Q: How can an antibody hold a surface where acidic and basic side chains lie among leucines and aromatic rings? That is the problem posed by this site on an archaeal lysozyme, or possibly one domain of it. These are the sequences.

Target: MRLLKKVNHLVVHCAATKSNQDVTISDLYQWHVKDNGWSDIGYHYFVKFDGSVHPCRDVTYQGAHCKKVNDQSIGICMEGGYGGVNNFTEVQLDALWELLSKLKLQYPNACVNGHSHFDDKACPSFQVTQWYESMLENKGLYL

Starting antibody Fv: VH: DVQLQESGPGLVKPSQSLSLTCTVTGYSITNRAQKNWIRQFPGNKLEWMGYINSDGTTYYNPSLKSRISITRDTSKNQFFLQLNSVTTEDTATYYCAITGRGVEYWGQGTLVTVSA VL: DIVLTQSPTIMSVSPGEKVTLTCSASSSVSEIYFYWYQQKPGSSPKVWIYSTSNLASGVPARFSGSGSGTSYSLTISSMEAEDAASYFCLQGKTRPKTFGGGTKLELK

Predicted starting complex, target first:
């Protein structure tokens, strides 16, 4: 795996899963490593419906989550988002906010975007940049 | 340059309403950032009273219960404080402030005395 | 409400001395929401340190901030006469936003 030397983007994805579907780290490993032959899970973090945040690929290595920016981004996958539907839980979005806040302390110049910012896709099935800016305002951090 | 200026009566009688205006120049109050009212009591204690967001949504300190209202007039670039049923304990210097992460704009403050 | 406690209420220091002001929170506050304000008599509070450790524009490099969880501090490496002021901590994580009671920093 190649080293991740610069982080200009925090990219949010979804697993494209239904609200009643449980996606585990073992499922991601099966899909990315065993089925696709990758060295590790393509995302750096996975956020489950219950708000738990699971480290995946070590952040010192480039991910395999967004072709255009893998060499300069952290990839975060949200459980949910089946069929373009925003089925993310409140606790899940709170956890995403806390994770992004910690990463922005480490990478203050990184932009927060959804996968759809870079590709013509519905992923992650919600307006990440608009949501993040609204959270900044609500938390008194916009300016 | 961004400037905020509080205006309103400096003296209010108990049981009446306190009304203040924050006039903003150099910054649109429809921009994202919290438009706050903050007061400072005799003895220097600071209390956040509430804010109004870019979309007009308001959030208030529960300590003020239903006595407080924050509104705005985007055409005049102003936002307002109303505090009902005041007592002498509401005597304070009142500040308006536009607040964010590392950039904040504060008015000079206006003393409001609540006295019979 | 998250209660912020600043102690002592008044601190007197000589020019050139190192100053450490402390602020304790009744429950955990993430670093990103923790602020320090400086206020001089007759003036409004000014944001001095934001998100625990970042200096606001125009703040001298002798100031620094640190902390996590429930314990935060503002440090002046060498006291200057112009640093005499009241300093307030603030948390913005949980509404209502709450300020500490302040520490008045005086020059001996």
């Amino acid at each position: 795996m190649r080293l991740l030397k610069k982080v200009n983007h925090l990219v949010v994805h979804c697993a494209a899963t239904k609200s009643n579907q449980d996606v585990t780290i073992s499922d991601l490993y099966q899909w990315h490593v065993k089925d696709n032959g990758w060295s590790d899970i393509g995302y750096h973090y996975f956020v489950k419906f219950d708000g738990s945040v699971h480290p995946c690929r070590d952040v010192t290595y480039q991910g395999a989550h967004c072709k255009k920016v893998n060499d300069q981004s952290i990839g975060i996958c949200m459980e949910g988002g089946y069929g373009g539907v925003n089925n993310f839980t409140e606790v899940q979005l709170d956890a995403l906010w806390e994770l992004l806040s910690k990463l922005k302390l480490q990478y203050p110049n990184a932009c927060v975007n959804g996968h759809s910012h870079f590709d013509d896709k519905a992923c992650p099935s919600f307006q990440v940049t608009q949501w993040y800016e609204s959270m900044l305002e609500n938390k008194g951090l916009y300016l | 340059d961004v400037q905020l200026q509080e205006s309103g009566p400096g003296l209010v009688k108990p049981s009446q309403s306190l009304s203040l205006t924050c006039t903003v120049t150099g910054y649109s109050i429809t921009n994202r950032a919290q438009k706050n009212w903050i007061r400072q009591f005799p003895g220097n204690k600071l209390e956040w009273m509430g804010y109004i967001n870019s979309d007009g949504t308001t959030y208030y300190n529960p300590s003020l219960k239903s006595r407080i209202s924050i509104t705005r007039d985007t055409s005049k670039n102003q936002f307002f404080l109303q505090l009902n049923s005041v007592t002498t304990e509401d005597t304070a210097t009142y500040y308006c402030a536009i607040t964010g992460r590392g950039v904040e704009y504060w008015g000079q403050g206006t003393l409001v005395t609540v006295s019979a | 409400d998250i209660v912020l406690t600043q102690s002592p209420t008044i601190m007197s220091v000589s020019p050139g001395e190192k100053v450490t002001l402390t602020c304790s929170a009744s429950s955990s506050v993430s670093e990103i929401y923790f602020y320090w304000y400086q206020q001089k008599p007759g003036s409004s509070p000014k944001v001095w340190i934001y998100s625990t450790s970042n200096l606001a524009s125009g703040v001298p490099a002798r100031f620094s901030g640190s902390g996590s969880g429930t314990s935060y501090s503002l440090t002046i490496s060498s006291m200057e006469a112009e640093d005499a002021a009241s300093y307030f901590c603030l948390q913005g994580k949980t509404r209502p936003k709450t300020f500490g009671g302040g520490t008045k920093l005086e020059l001996k």

A: It must cover greasy surface while giving any buried polar groups a partner. The site spans helical residues and the target's C-terminal tail. Numbering is sequential along each chain, and antibody residues are marked VH or VL. All structures and binding effects here are computed, not measured. Each trial is compared with the parent sequence, the best design so far.

Q: The first trial is VH R32->E, in CDR-H1. What happens?

A: The variant is expected to be a weaker binder. The arginine forms a salt bridge with target E137 and lies against E133 and Y142. With glutamate, no reliable pose emerges, plausibly because it brings negative charge beside two carboxylates.

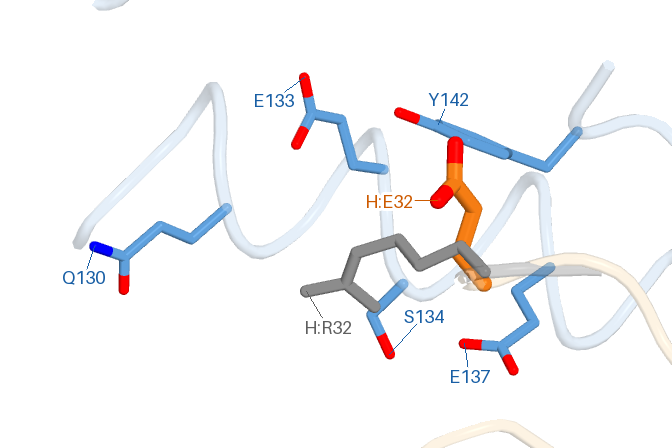
VH R32->E overlaid on the parent's pose near target E133, E137 and Y142, with the old side chain gray, the new one orange and target residues blue. Here and below, any dashes link polar atoms that lie close in one sampled model; the text counts only contacts that most of the models share.

Q: What about VH Q34->K, in the same loop?

A: This is predicted to impair binding. Glutamine hydrogen-bonds to the backbone of target E137 and N138 and rests on G140, whereas the lysine variant cannot be placed confidently. A charged amine is probably a poor substitute for that neutral amide.

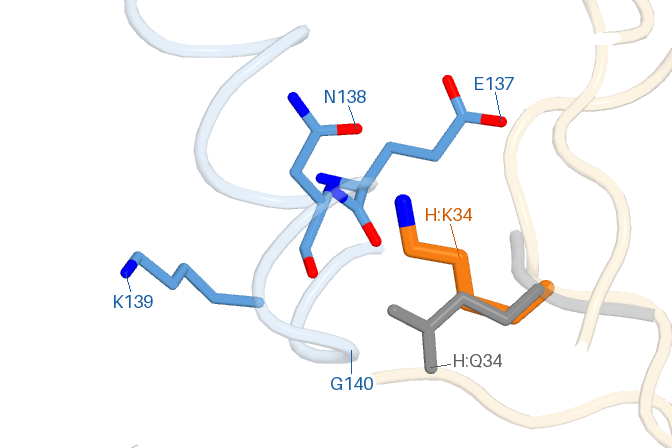
VH Q34->K overlaid on the parent's pose beside target E137 through G140.

Q: And VH R32->M?

A: Predicted binding is about the same, so the parent sequence stays. Methionine gives up the salt bridge but still touches target E133, E137 and Y142. This suggests that positive charge is dispensable here.

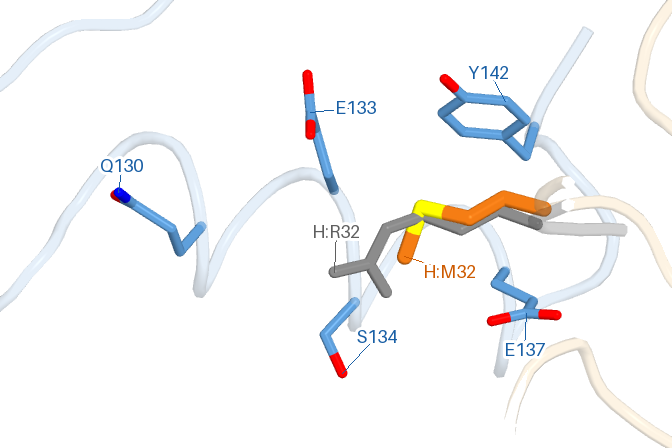
VH R32->M with target E133, E137 and Y142.

Q: How does VL I32->F, in CDR-L1, fare?

A: It is less likely to bind, by the model. Isoleucine sits against target L141, while phenylalanine leaves the pose uncertain. The ring is also hydrophobic, so its bulk or shape may be the difficulty.

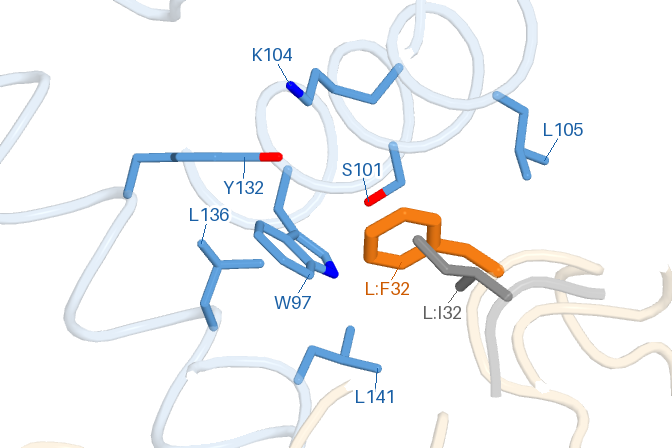
VL I32->F among target W97, S101, L105 and L141.

Q: What does VH S54->R do in CDR-H2?

A: It is predicted to impair binding. Serine hydrogen-bonds to target E137 through both its backbone and its hydroxyl. Arginine could in principle pair with that glutamate, but it yields no dependable pose, perhaps because it is too long for so close an approach.

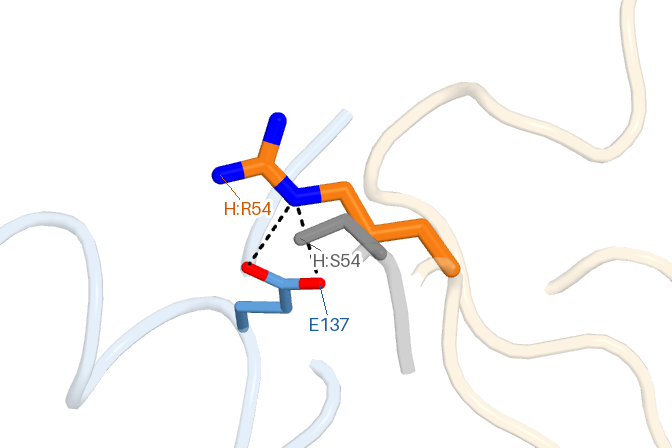
VH S54->R beside target E137.

Q: What if VH R101->W and VH V103->Y are made together in CDR-H3?

A: The pair is expected to give a weaker binder. In the parent sequence, the arginine makes a backbone-to-backbone hydrogen bond with target G140 and contacts L141, while the valine grazes L143. The variant's placement is unresolved. Two large rings may crowd the tail, but neither can be blamed individually.

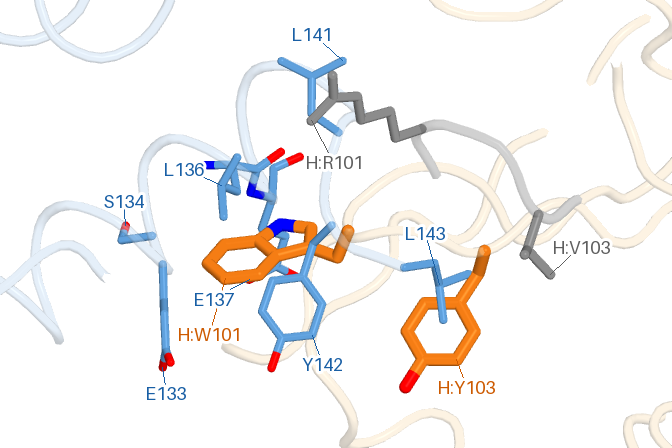
VH R101->W and VH V103->Y overlaid on the parent's pose near target L136, L141, Y142 and L143.

Q: What comes of VL S30->G, in CDR-L1?

A: It is predicted to improve binding and enters the parent sequence. Neither serine nor glycine touches the target consistently, but nearby VL I32 gains contact with target W97. Glycine permits more backbone conformations, which may let the loop settle closer.

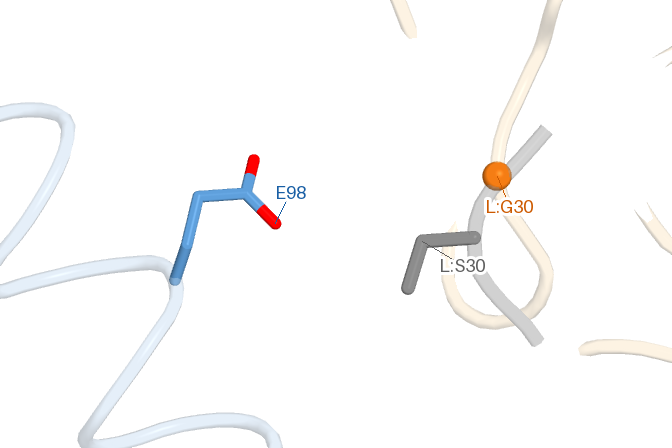
VL S30->G with target E98.

Q: How about VH G100->A with VL G92->D, one in each CDR3?

A: Expected binding hardly changes, and neither is kept. VH position 100 goes from brushing target G140, L141 and L143 to brushing only L141. VL position 92 stays in faint contact with K139, adding G140 but no salt bridge. Elsewhere, VH R101 shifts from target L141 to L143 and nears the like-charged K104. VL V47 gains target Y142, while VH R32 loses it and VH A33 loses L143. These exchanges may cancel.

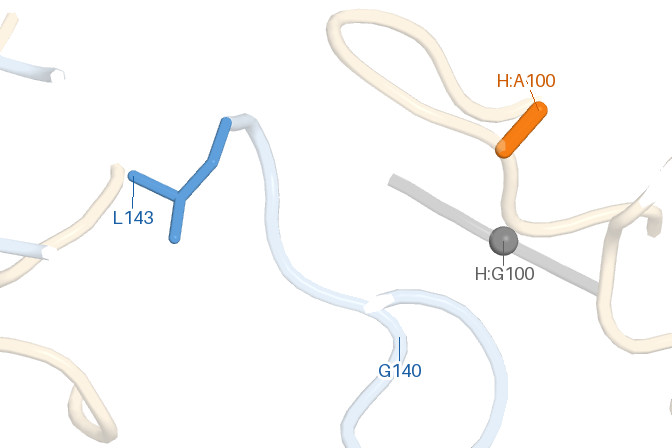
VH G100->A with target G140 and L143.

Q: And VL I32->L?

A: The model finds it about as likely to bind, so isoleucine stays. Leucine keeps target S101 and L141 and trades W97 for L105, while VL Y35 loses L141. Taken with the phenylalanine result, this suggests room for a medium-sized aliphatic side chain of either shape.

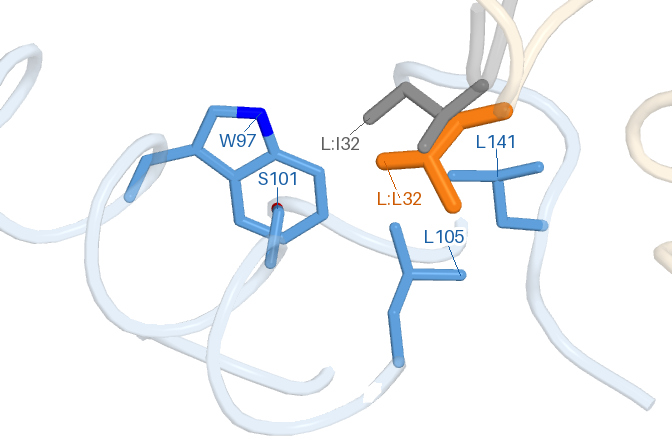
VL I32->L among target W97, S101, L105 and L141.

Q: What does VH R32->L give?

A: Predicted binding is essentially unchanged, and arginine is retained. Like methionine, leucine covers target E133, E137 and Y142 without a salt bridge, and VL Y33 picks up contact with L141. Nonpolar contact seems sufficient at this position.

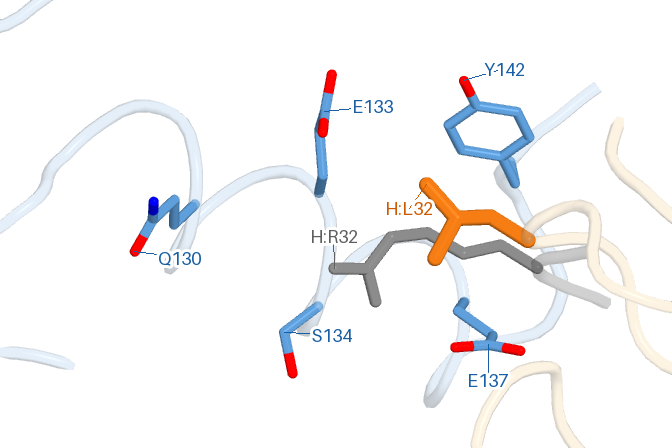
VH R32->L with target E133, E137 and Y142.

Q: What is the effect of VH S54->N?

A: The variant is expected to be a much weaker binder. Serine's paired hydrogen bonds to target E137 give way to a complex with no trustworthy pose. Asparagine can donate hydrogen bonds too, so polarity alone appears insufficient. The size and reach of the donor probably matter.

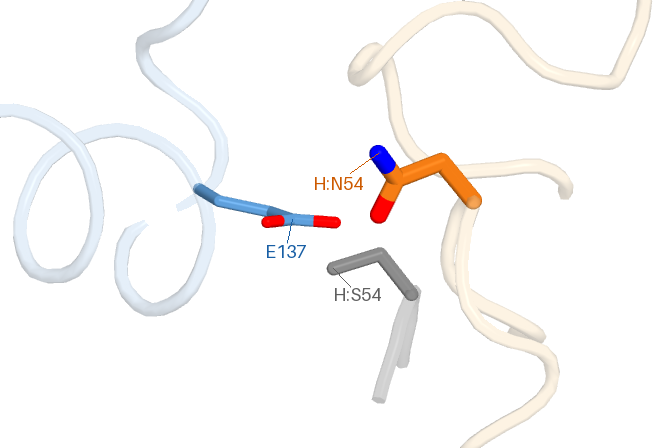
VH S54->N beside target E137.

Q: What about VL N54->F in CDR-L2, together with VL G92->V?

A: This design is more likely to bind, by the model, and both replacements are carried forward. The asparagine had no lasting contact, but phenylalanine reaches target L105. Valine lightly touches K139 and L141, where glycine only skimmed K139.

VH R101 also rearranges, gaining a salt bridge with target E133, contact with L136 and a backbone hydrogen bond with L141. It no longer packs against L141, while VH R32 loses Y142 and VH A33 loses L143. Extra hydrophobic burial may help, but the credit belongs to the pair.

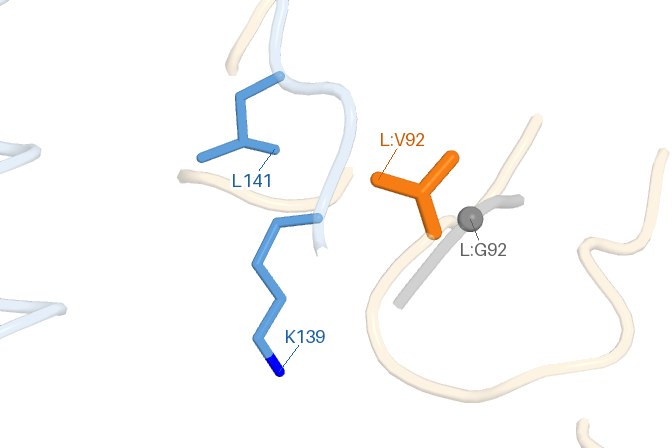
VL G92->V with target K139 and L141.

Q: How does VL A56->I, in CDR-L2, compare?

A: It is predicted to leave binding much as it was and is not adopted. Isoleucine reaches target Y142, where alanine had no regular contact, but VL Y35 loses L141. One contact may simply offset the other.

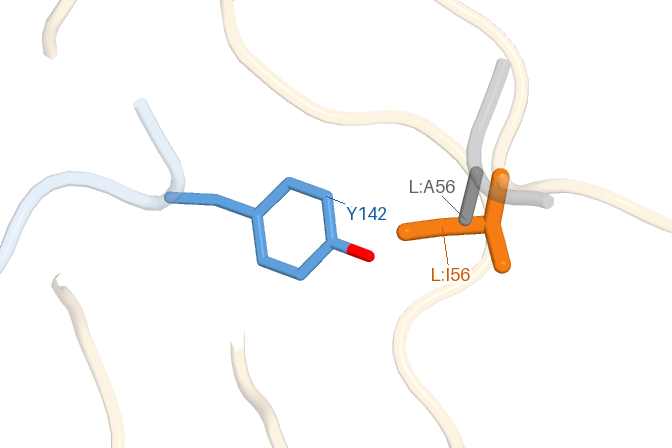
VL A56->I beside target Y142.

Q: And VH R101->K?

A: This is expected to be a stronger binder and becomes the parent sequence. Lysine keeps the contact with target L136 and the backbone bond to L141, yet loses the E133 salt bridge and sits near positively charged K104. Those contacts do not explain the gain.

Elsewhere, VL E31 and VL I32 gain target L105, and VL I32 also gains L141. VL I32 and VL Y33 lose target E98, and VH G102 loses a backbone bond to L143. The slimmer side chain may allow better seating on the leucines.

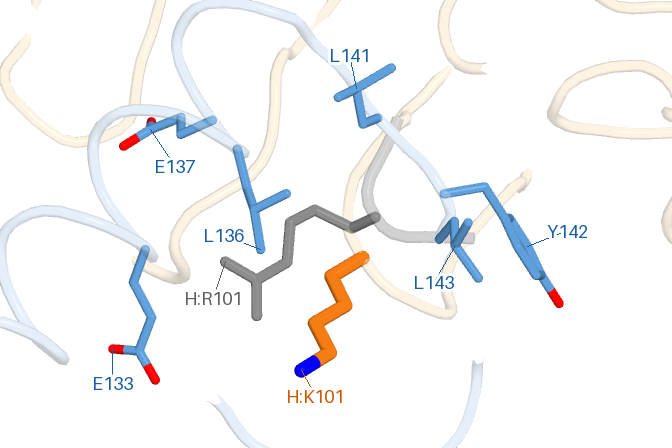
VH R101->K with target E133, L136 and L141.

Q: What happens with VL F54->I?

A: The variant is less likely to bind, by the model. Phenylalanine by now spans target L105, P108 and L143, whereas isoleucine holds no persistent contact. VH K101 and VH G102 also lose their backbone bonds to target L141 and Y142. VH K101 moves away from K104, and some packing on the tail returns, apparently without compensating. The ring's reach and flat face seem to matter beyond hydrophobicity alone.

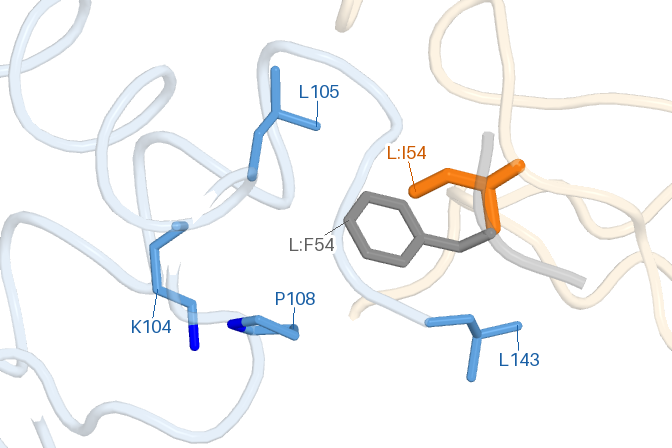
VL F54->I with target L105, P108 and L143.

Q: And VH S54->I?

A: It is predicted to impair binding severely. Isoleucine keeps the backbone hydrogen bond to target E137, but puts hydrocarbon against the glutamate where the hydroxyl bonded to it. VH K101 also moves away from target K104. Together with the arginine and asparagine results, this points to a need for a small hydrogen-bond donor.

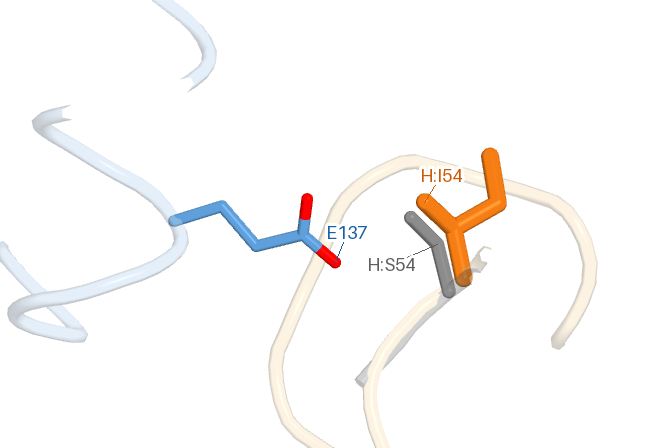
VH S54->I beside target E137.

Q: Which design is best overall?

A: The one carrying VH R101->K, VL S30->G, VL N54->F and VL G92->V. It is expected to be a far stronger binder than the starting design, and its interface is modelled with confidence.

Final sequences: VH: DVQLQESGPGLVKPSQSLSLTCTVTGYSITNRAQKNWIRQFPGNKLEWMGYINSDGTTYYNPSLKSRISITRDTSKNQFFLQLNSVTTEDTATYYCAITGKGVEYWGQGTLVTVSA VL: DIVLTQSPTIMSVSPGEKVTLTCSASSSVGEIYFYWYQQKPGSSPKVWIYSTSFLASGVPARFSGSGSGTSYSLTISSMEAEDAASYFCLQVKTRPKTFGGGTKLELK

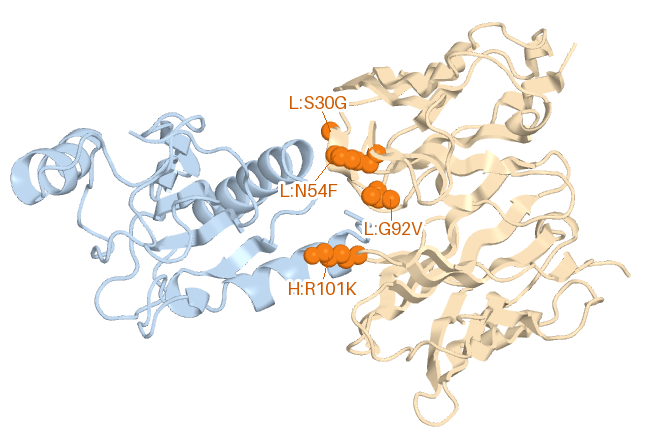
The final complex, with the target pale blue, the antibody pale orange and side chains that differ from the start as orange spheres.

Q: What does this target want from a binder?

A: The predictions favor precise polar contacts around target E137 and N138, supplied by VH S54, VH Q34, VH Y51 and VH N53. Serine at VH 54 outperforms every alternative tried. VH 32 accepts arginine, methionine or leucine.

On the hydrophobic side, they favor an aromatic ring at VL 54 across target L105, P108 and L143, and isoleucine or leucine at VL 32 against L141. Glycine is preferred to serine at VL 30, and lysine to arginine at VH 101. VH K101, VH G102 and VL Y35 hydrogen-bond to the tail's backbone, while VL Y33 bonds to target W97, though the tyrosines are never varied.

They disfavor glutamate at VH 32, lysine at VH 34, larger residues at VH 54, phenylalanine at VL 32, isoleucine at VL 54, and paired bulky aromatics at VH 101 and VH 103.